The target was a protein-tyrosine-phosphatase from Pacificimonas.

Target sequence: MPPVRVLFVCLGNICRSPVAEAMFRARAAEADLDVHVESAGTQDYHVGEEPQPGSQKVATAAGLDMARKRARQIETEDFRRFTHIIALDEDNMDVLRQRAPEDSTATVQRLMFYSDRSEEHVLDPYGLDDDAFQTMFEQLESGITGLVADLKQAH

Starting minibinder: MSREEERERRRRGRRELRELFFRWVREGRGDEIVAFLRKFNDDELVLRELRKLVKKAKTEEEALEAFDVFYHHHGKHLDELLEFFRQ

Folding the sequences together gives this model.
Amino acid sequence: MPPVRVLFVCLGNICRSPVAEAMFRARAAEADLDVHVESAGTQDYHVGEEPQPGSQKVATAAGLDMARKRARQIETEDFRRFTHIIALDEDNMDVLRQRAPEDSTATVQRLMFYSDRSEEHVLDPYGLDDDAFQTMFEQLESGITGLVADLKQAH
Amino acid sequence: MSREEERERRRRGRRELRELFFRWVREGRGDEIVAFLRKFNDDELVLRELRKLVKKAKTEEEALEAFDVFYHHHGKHLDELLEFFRQ
């Protein structure tokens, strides 16, 4: 019964991956999965910032808690600390492949791989309108539903 | 090149790109910017919003807002963007 430790990774850790983290934590708890979850960015642009207001709005509407979340950048030790590192788009995936140490045992995969939707990436809504944040939320929900189901089958 | 030297190079490049971007926006060349960005196969929502932001930018604050969104989505292409804007 090895523990499941999930890291969600997007560009800035202020729009997409904070919501993914909060949503996964809630959905895994509902599924009786004992997990640890964090989120991080590939870039350092926003380190220390709260999630963007549009992300806070969609998360609050869904009853998700991000009150203590502050952005951080991925670190090499994340590849050793986490069993699953989940990229939100192909650019994130490219950075993860570049940063992964040779001895990494983490599963590195795109979130939408687990989704029943046809989209290959989660929209980056930075600087866009509320409809973009809602689209992001729906994509996250579909991917996270599939990820939780996949993890539950394995455990 | 050290990671600190690369970060400093990117900071200088970002400052130059911002000044060039502001000049092009002031000159009414926003459509040329967006047309060039299409080569990166970006999401049409991003390009559509950027077009609105650059068209509406009349003040320095509005131009800075447009640049912030532009750089967030496209800053990974810094060198190619600099090459484009310098011509």
């Amino acid at each position: 019964m090895p523990p499941v430790r999930v890291l969600f990774v997007c560009l800035g850790n202020i729009c997409r991956s904070p919501v993914a983290e909060a949503m996964f934590r809630a959905r895994a708890a509902e599924a009786d999965l004992d997990v640890h979850v964090e989120s991080a960015g590939t870039q350092d642009y926003h380190v220390g910032e709260e999630p963007q207001p549009g992300s806070q709005k969609v998360a609050t509407a869904a009853g998700l808690d991000m009150a203590r979340k502050r952005a951080r950048q991925i670190e090499t030790e994340d590849f050793r600390r986490f069993t699953h590192i989940i990229a939100l788009d192909e650019d994130n995936m490219d950075v993860l492949r570049q940063r992964a140490p040779e001895d990494s045992t983490a599963t590195v995969q795109r979130l939408m791989f687990y989704s029943d939707r046809s989209e290959e990436h989660v929209l980056d809504p930075y600087g866009l309108d509320d409809d973009a944040f809602q689209t992001m939320f729906e994509q996250l929900e579909s991917g996270i539903t599939g990820l939780v189901a996949d993890l539950k089958q394995a455990h | 090149m050290s990671r600190e030297e690369e970060r400093e190079r990117r900071r200088r490049g970002r400052r130059e790109l911002r000044e060039l971007f502001f000049r092009w926006v002031r000159e009414g060349r926003g459509d040329e910017i967006v047309a060039f960005l299409r080569k990166f196969n970006d999401d049409e929502l991003v390009l559509r919003e950027l077009r609105k932001l650059v068209k509406k930018a009349k003040t320095e604050e509005e131009a800075l807002e447009a640049f912030d969104v532009f750089y967030h989505h496209h800053g990974k292409h810094l060198d190619e963007l600099l090459e484009f804007f310098r011509q």

Nothing was measured in the lab; every structure and every effect below is a computed prediction.

Round 1 was Y71->V + H73->Q. Following these mutations, the target was predicted to be bound far worse than by the starting design. Both sites lay in the binder's helix 4, where Y71 had grazed target Y45, and H73 had rested against target D124 while hydrogen-bonding to the backbone of target Y126. The variant could not be placed reliably. Losing the more engaged H73 was the likelier cause, though the pair was not separated.

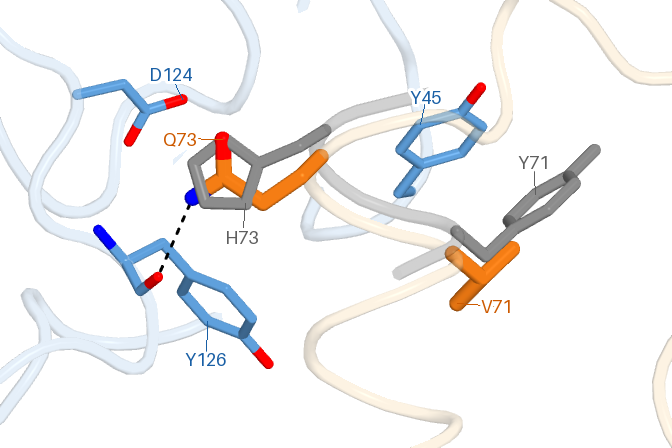
H73->Q and Y71->V near target Y45, D124 and Y126, with old side chains gray, new ones orange and target residues blue. Dashes in these pictures mark polar contacts in a single prediction; the discussion ignores those that don't recur across predictions.

Round 2 was D43->N + L45->F. All told, the variant bound about the same in the prediction. Binder loop residue 43 stayed marginal. In helix 3, L45 had only brushed target L123 and L128, whereas the larger phenylalanine lay against target L123, D131 and A132. Binder H72 also reached target L11. The added contact brought no evident benefit, and the starting sequence remained the working design.

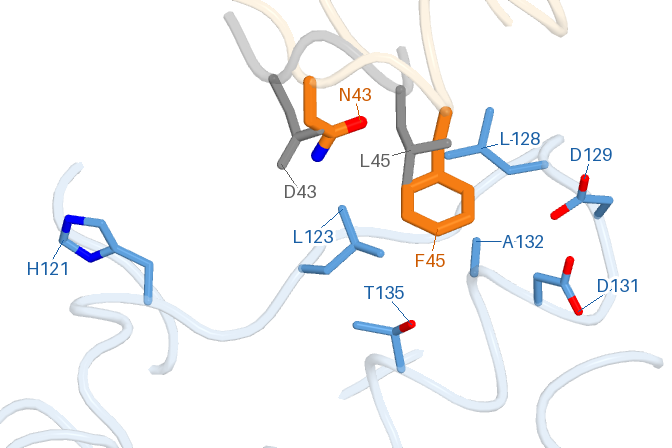
L45->F and D43->N with target H121, L123, L128, D131 and A132.

Looked at H73->M + K76->R in round 3. Predicted call: greatly reduced binding. Arginine kept the salt bridge from binder loop position 76 to target D91. Methionine still touched target D124 but, lacking histidine's ring nitrogens, lost the hydrogen bond to the target's Y126 backbone. That suggested filling the space at 73 was not enough, although arginine may have contributed. Neither mutation was kept.

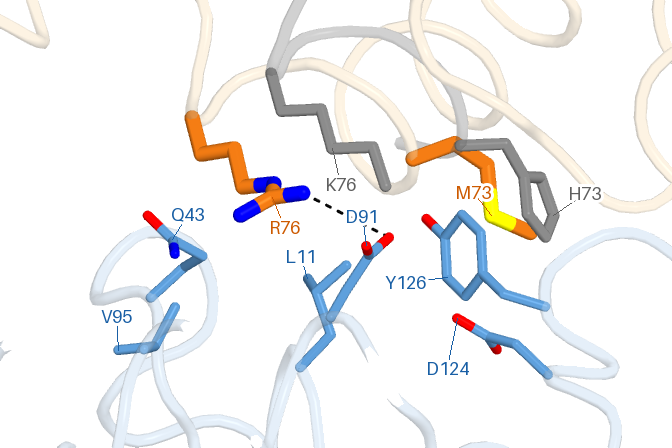
K76->R and H73->M with target D91, D124 and Y126.

Round 4 was V46->N + D68->V. Relative to the working design, the pair seemed to strongly disfavor the modelled complex and was dropped. Binder V46, in helix 3, had skimmed target L128, and D68, in helix 4, had touched and hydrogen-bonded to target Y126. No dependable pose emerged. Putting an amide beside a leucine or removing a hydrogen-bonding carboxylate could each have been costly.

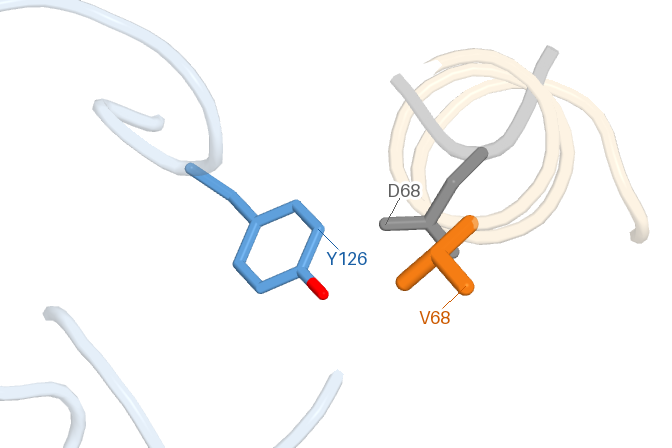
D68->V beside target Y126.

Round 5 was R48->K + V69->I. Following these mutations, the target was predicted to be bound better, and the variant became the working design. Binder position 48, in helix 3, had no stable contact either way. In helix 4, V69 had met target G127, and the longer isoleucine reached target Y126 too, plausibly a snugger nonpolar fit. Binder R10 gained a salt bridge to target D44. Binder D68 lost its hold on Y126, so that contact was apparently dispensable here.

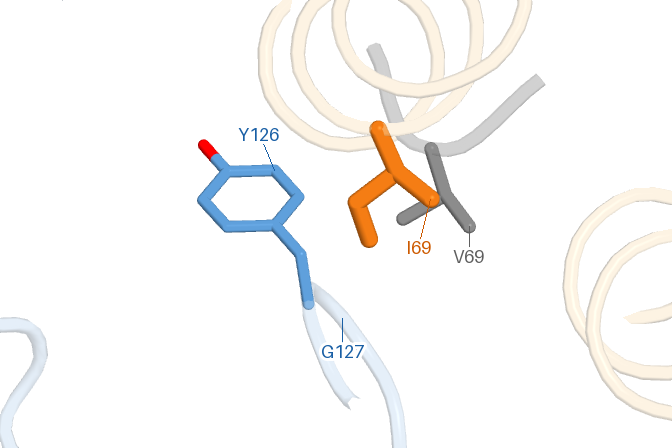
V69->I with target Y126 and G127.

Round 6 was H72->L + H73->K + K76->H. All told, the variant was computed to bind far more weakly and was discarded. Binder H72, in helix 4, had hydrogen-bonded to target H46 and D124, and through a backbone bond to target Y45, while leaning on target Y126. Leucine offered no polar side-chain atoms. The H73 hydrogen bond and the K76 salt bridge were also put at risk, and with no trustworthy pose the blame could not be divided.

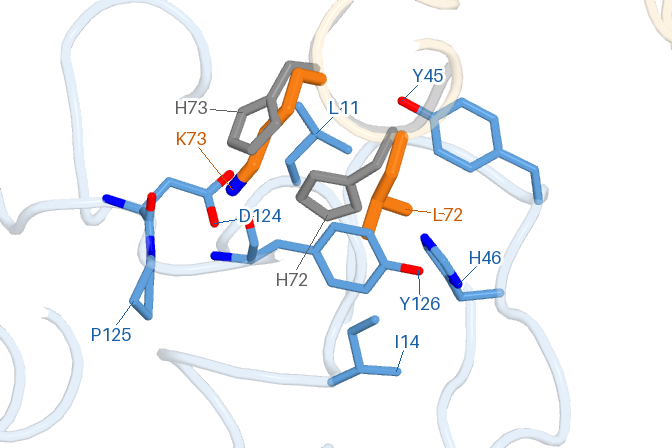
H72->L and H73->K, laid onto the earlier design's pose, with target Y45, H46, D124 and Y126.

Looked at N41->R + H74->W in round 7. Predicted call: enhanced binding, so both were carried forward. Binder N41, in a loop, had made no lasting contact, while arginine just reached target E90 and D91, bringing positive charge toward an acidic patch. Position 74, in helix 4, stayed clear of the target, and binder V46 settled against target L128. Charge attraction was a reasonable explanation, but an indirect effect of the tryptophan remained possible.

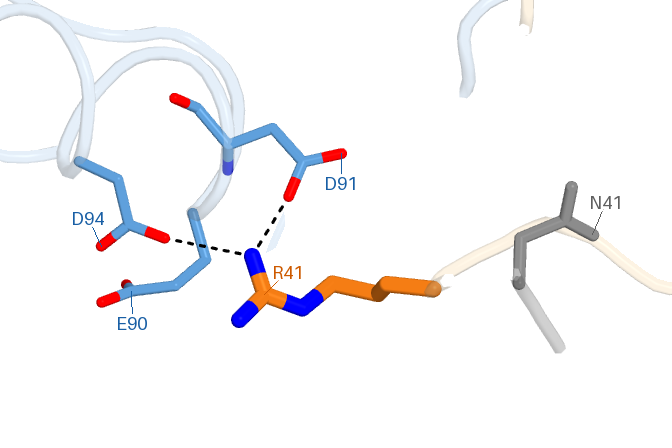
N41->R near target E90, D91 and D94.

Round 8 was R10->K + L45->S + Y71->F. Relative to the working design, the set seemed to disfavor the predicted complex and was not kept. In the binder's helix 1, lysine barely reached target D44, where arginine had formed a salt bridge. F71 still lay against target Y45, but the backbone hydrogen bond seen with tyrosine was gone. Serine, like leucine, only grazed target L128. Either lost polar contact could have explained the decline.

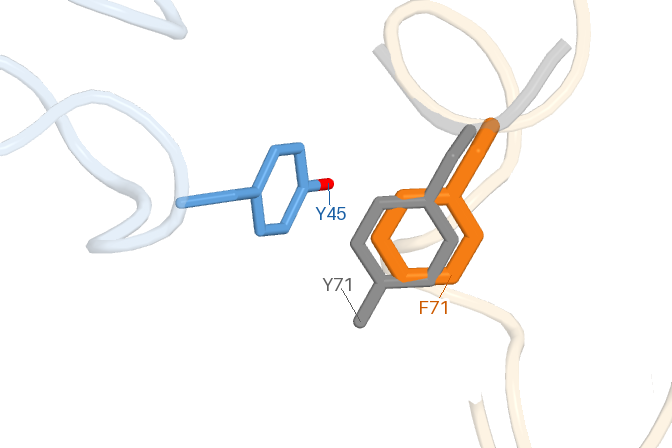
Y71->F beside target Y45.

Round 9 was R10->D + R41->N. Following these mutations, the target was expected to be bound worse, and the working design stood. Aspartate gave up the salt bridge to target D44, and asparagine fell away from target E90 and D91. Binder Y71 and H72 lost their backbone hydrogen bonds with target Y45, while K76 gained one. The result fitted a preference for positive charge facing these acidic residues.

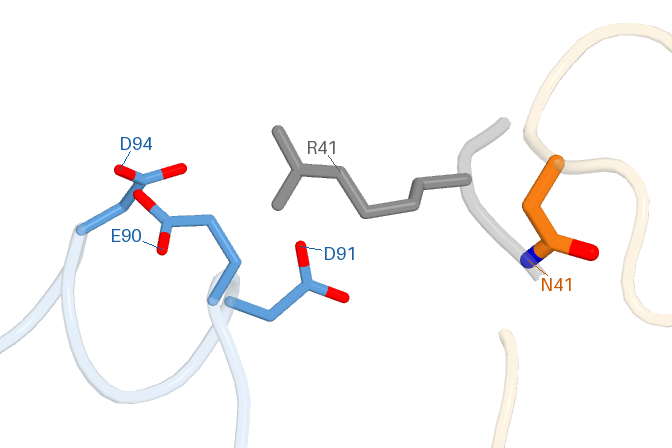
R41->N near target E90, D91 and D94.

Round 10 was R7->K + R41->N + H72->N. All told, the variant bound far more weakly in the model and was rejected. It yielded no credible pose. Binder R7, in helix 1, had formed a salt bridge with target D44, and R41 had approached target E90 and D91. Asparagine at 72 could still hydrogen-bond in principle, but lacked the ring that had rested on target Y126. As in round 6, H72 was a suspect without being tested alone.

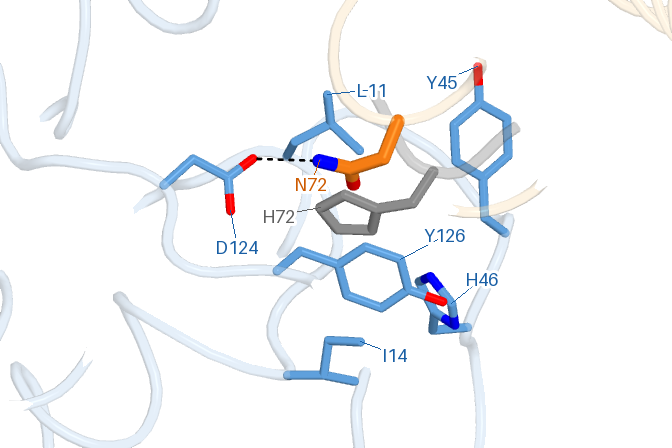
H72->N with target Y45, H46, D124 and Y126.

Looked at F40->L + E60->D + K76->P in round 11. Predicted call: enhanced binding, making this the working design. Binder positions 40 (helix 2) and 60 (helix 4) made no steady contact before or after. Proline kept lysine's contact with target Q43 but surrendered the salt bridge to target D91, which now paired with binder R41. Binder L45 also closed onto target L128. Proline may have stiffened the loop after helix 4, though no mutation could be credited individually.

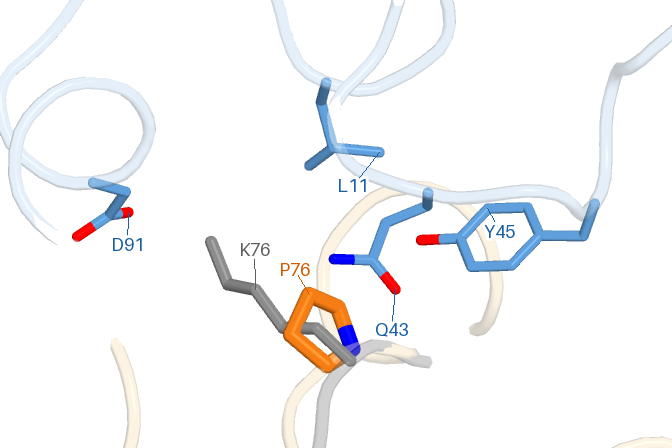
K76->P with target Q43, Y45 and D91.

Round 12 was R41->N + P76->K. Relative to the working design, these reversions seemed to disfavor the computed complex and were dropped. The salt bridge to target D91 passed from binder position 41 back to K76. That lysine also made a backbone hydrogen bond with target Y45, while binder Y71 and H72 lost theirs, as in round 9. Binder H72 picked up target L11. Reaching D91 from position 41 appeared more compatible with holding helix 4 against Y45.

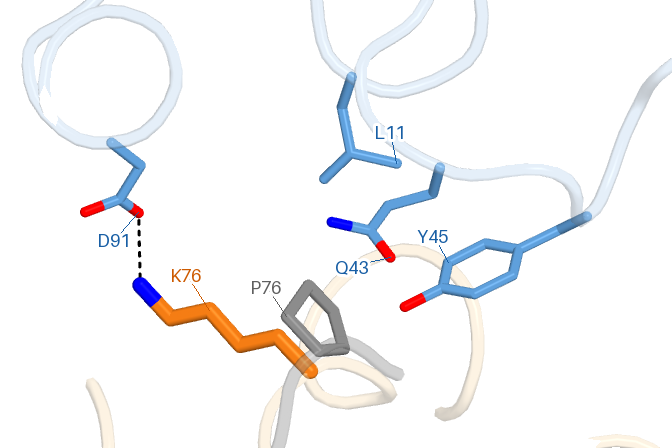
P76->K with target Q43, Y45 and D91.

Round 13 was E19->V + W24->K + K58->R. Following these mutations, the target was predicted to be bound about as well, and the working design was unchanged. Binder positions 19 and 24 in helix 1, and 58 in a loop, had no persistent target contact with either side chain, which probably explained their tolerance.

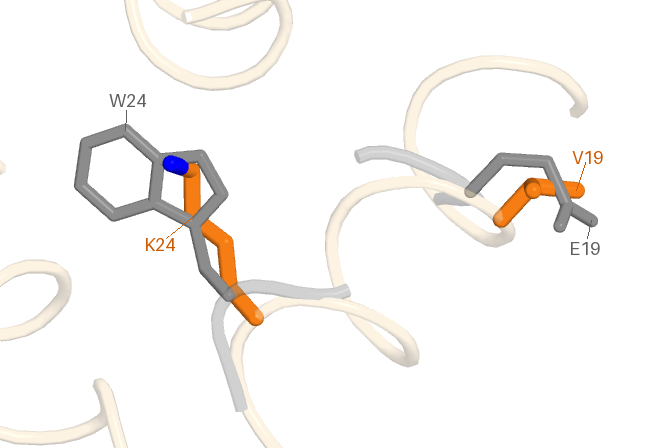
E19->V and W24->K, with no target residue close enough to be drawn.

Round 14 was R10->F + R14->E + H73->F. All told, the variant was predicted to bind far more weakly and was set aside. F10 lost the salt bridge to target D44, and E14, also in helix 1, lost a faint contact with target Y45. F73 lay against target D124 and Y126 but could not make histidine's hydrogen bond. Binder V46 also left target L128. An aromatic ring at 73 did not seem to make up for the lost polar contacts.

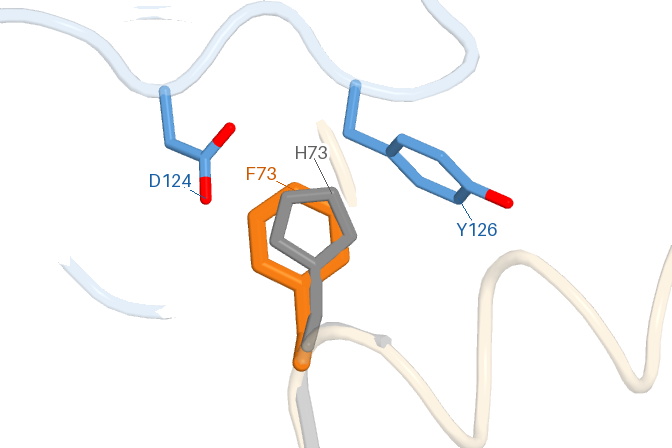
H73->F with target D124 and Y126.

Looked at Y71->F + H73->F + P76->K in round 15. Predicted call: greatly reduced binding, so none was kept. Both phenylalanines retained surface contact, but the hydrogen bonds with target Y45 and Y126 disappeared. K76 only brushed target Q43, Y45 and D91, and binder V46 again lost target L128. Every variant replacing H73 had fared far worse, although each carried other mutations too.

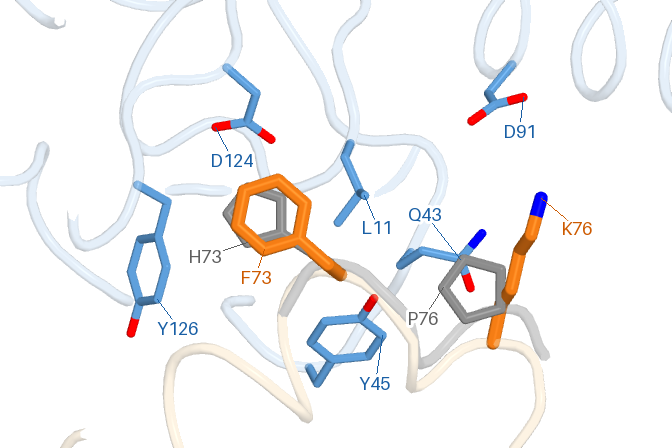
H73->F and P76->K with target Q43, Y45, D91, D124 and Y126.

The best design came from round 11 and carried F40->L + N41->R + R48->K + E60->D + V69->I + H74->W + K76->P. It was predicted to bind far better than the start, with a confidently modelled interface.

Final sequence: MSREEERERRRRGRRELRELFFRWVREGRGDEIVAFLRKLRDDELVLKELRKLVKKAKTDEEALEAFDIFYHHWGPHLDELLEFFRQ

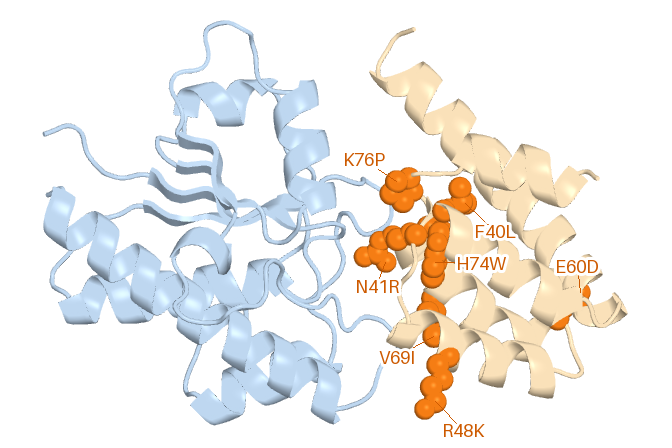
The whole final complex, with the target pale blue, the binder pale orange and side chains that differ from the start as orange spheres.

The predictions favored a binder anchored by helix 4. They favored histidine at 72, hydrogen-bonding to target H46 and D124, and at 73, bonding to the target's Y126 backbone. Beside these sat tyrosine at 71 against target Y45 and isoleucine at 69 over target Y126 and G127. Binder L45, V46 and E49 covered target L128. Around this core, the favored design had arginines at 7 and 10 for target D44, arginine at 41 for target D91, and proline at 76 against target Q43.

The predictions argued against replacing either histidine, trading hydrogen bonds for nonpolar contact alone, or removing the arginines that faced acidic residues. Extra bulk at binder position 45 brought no clear gain. Because mutations were always made together, these preferences remain inferences.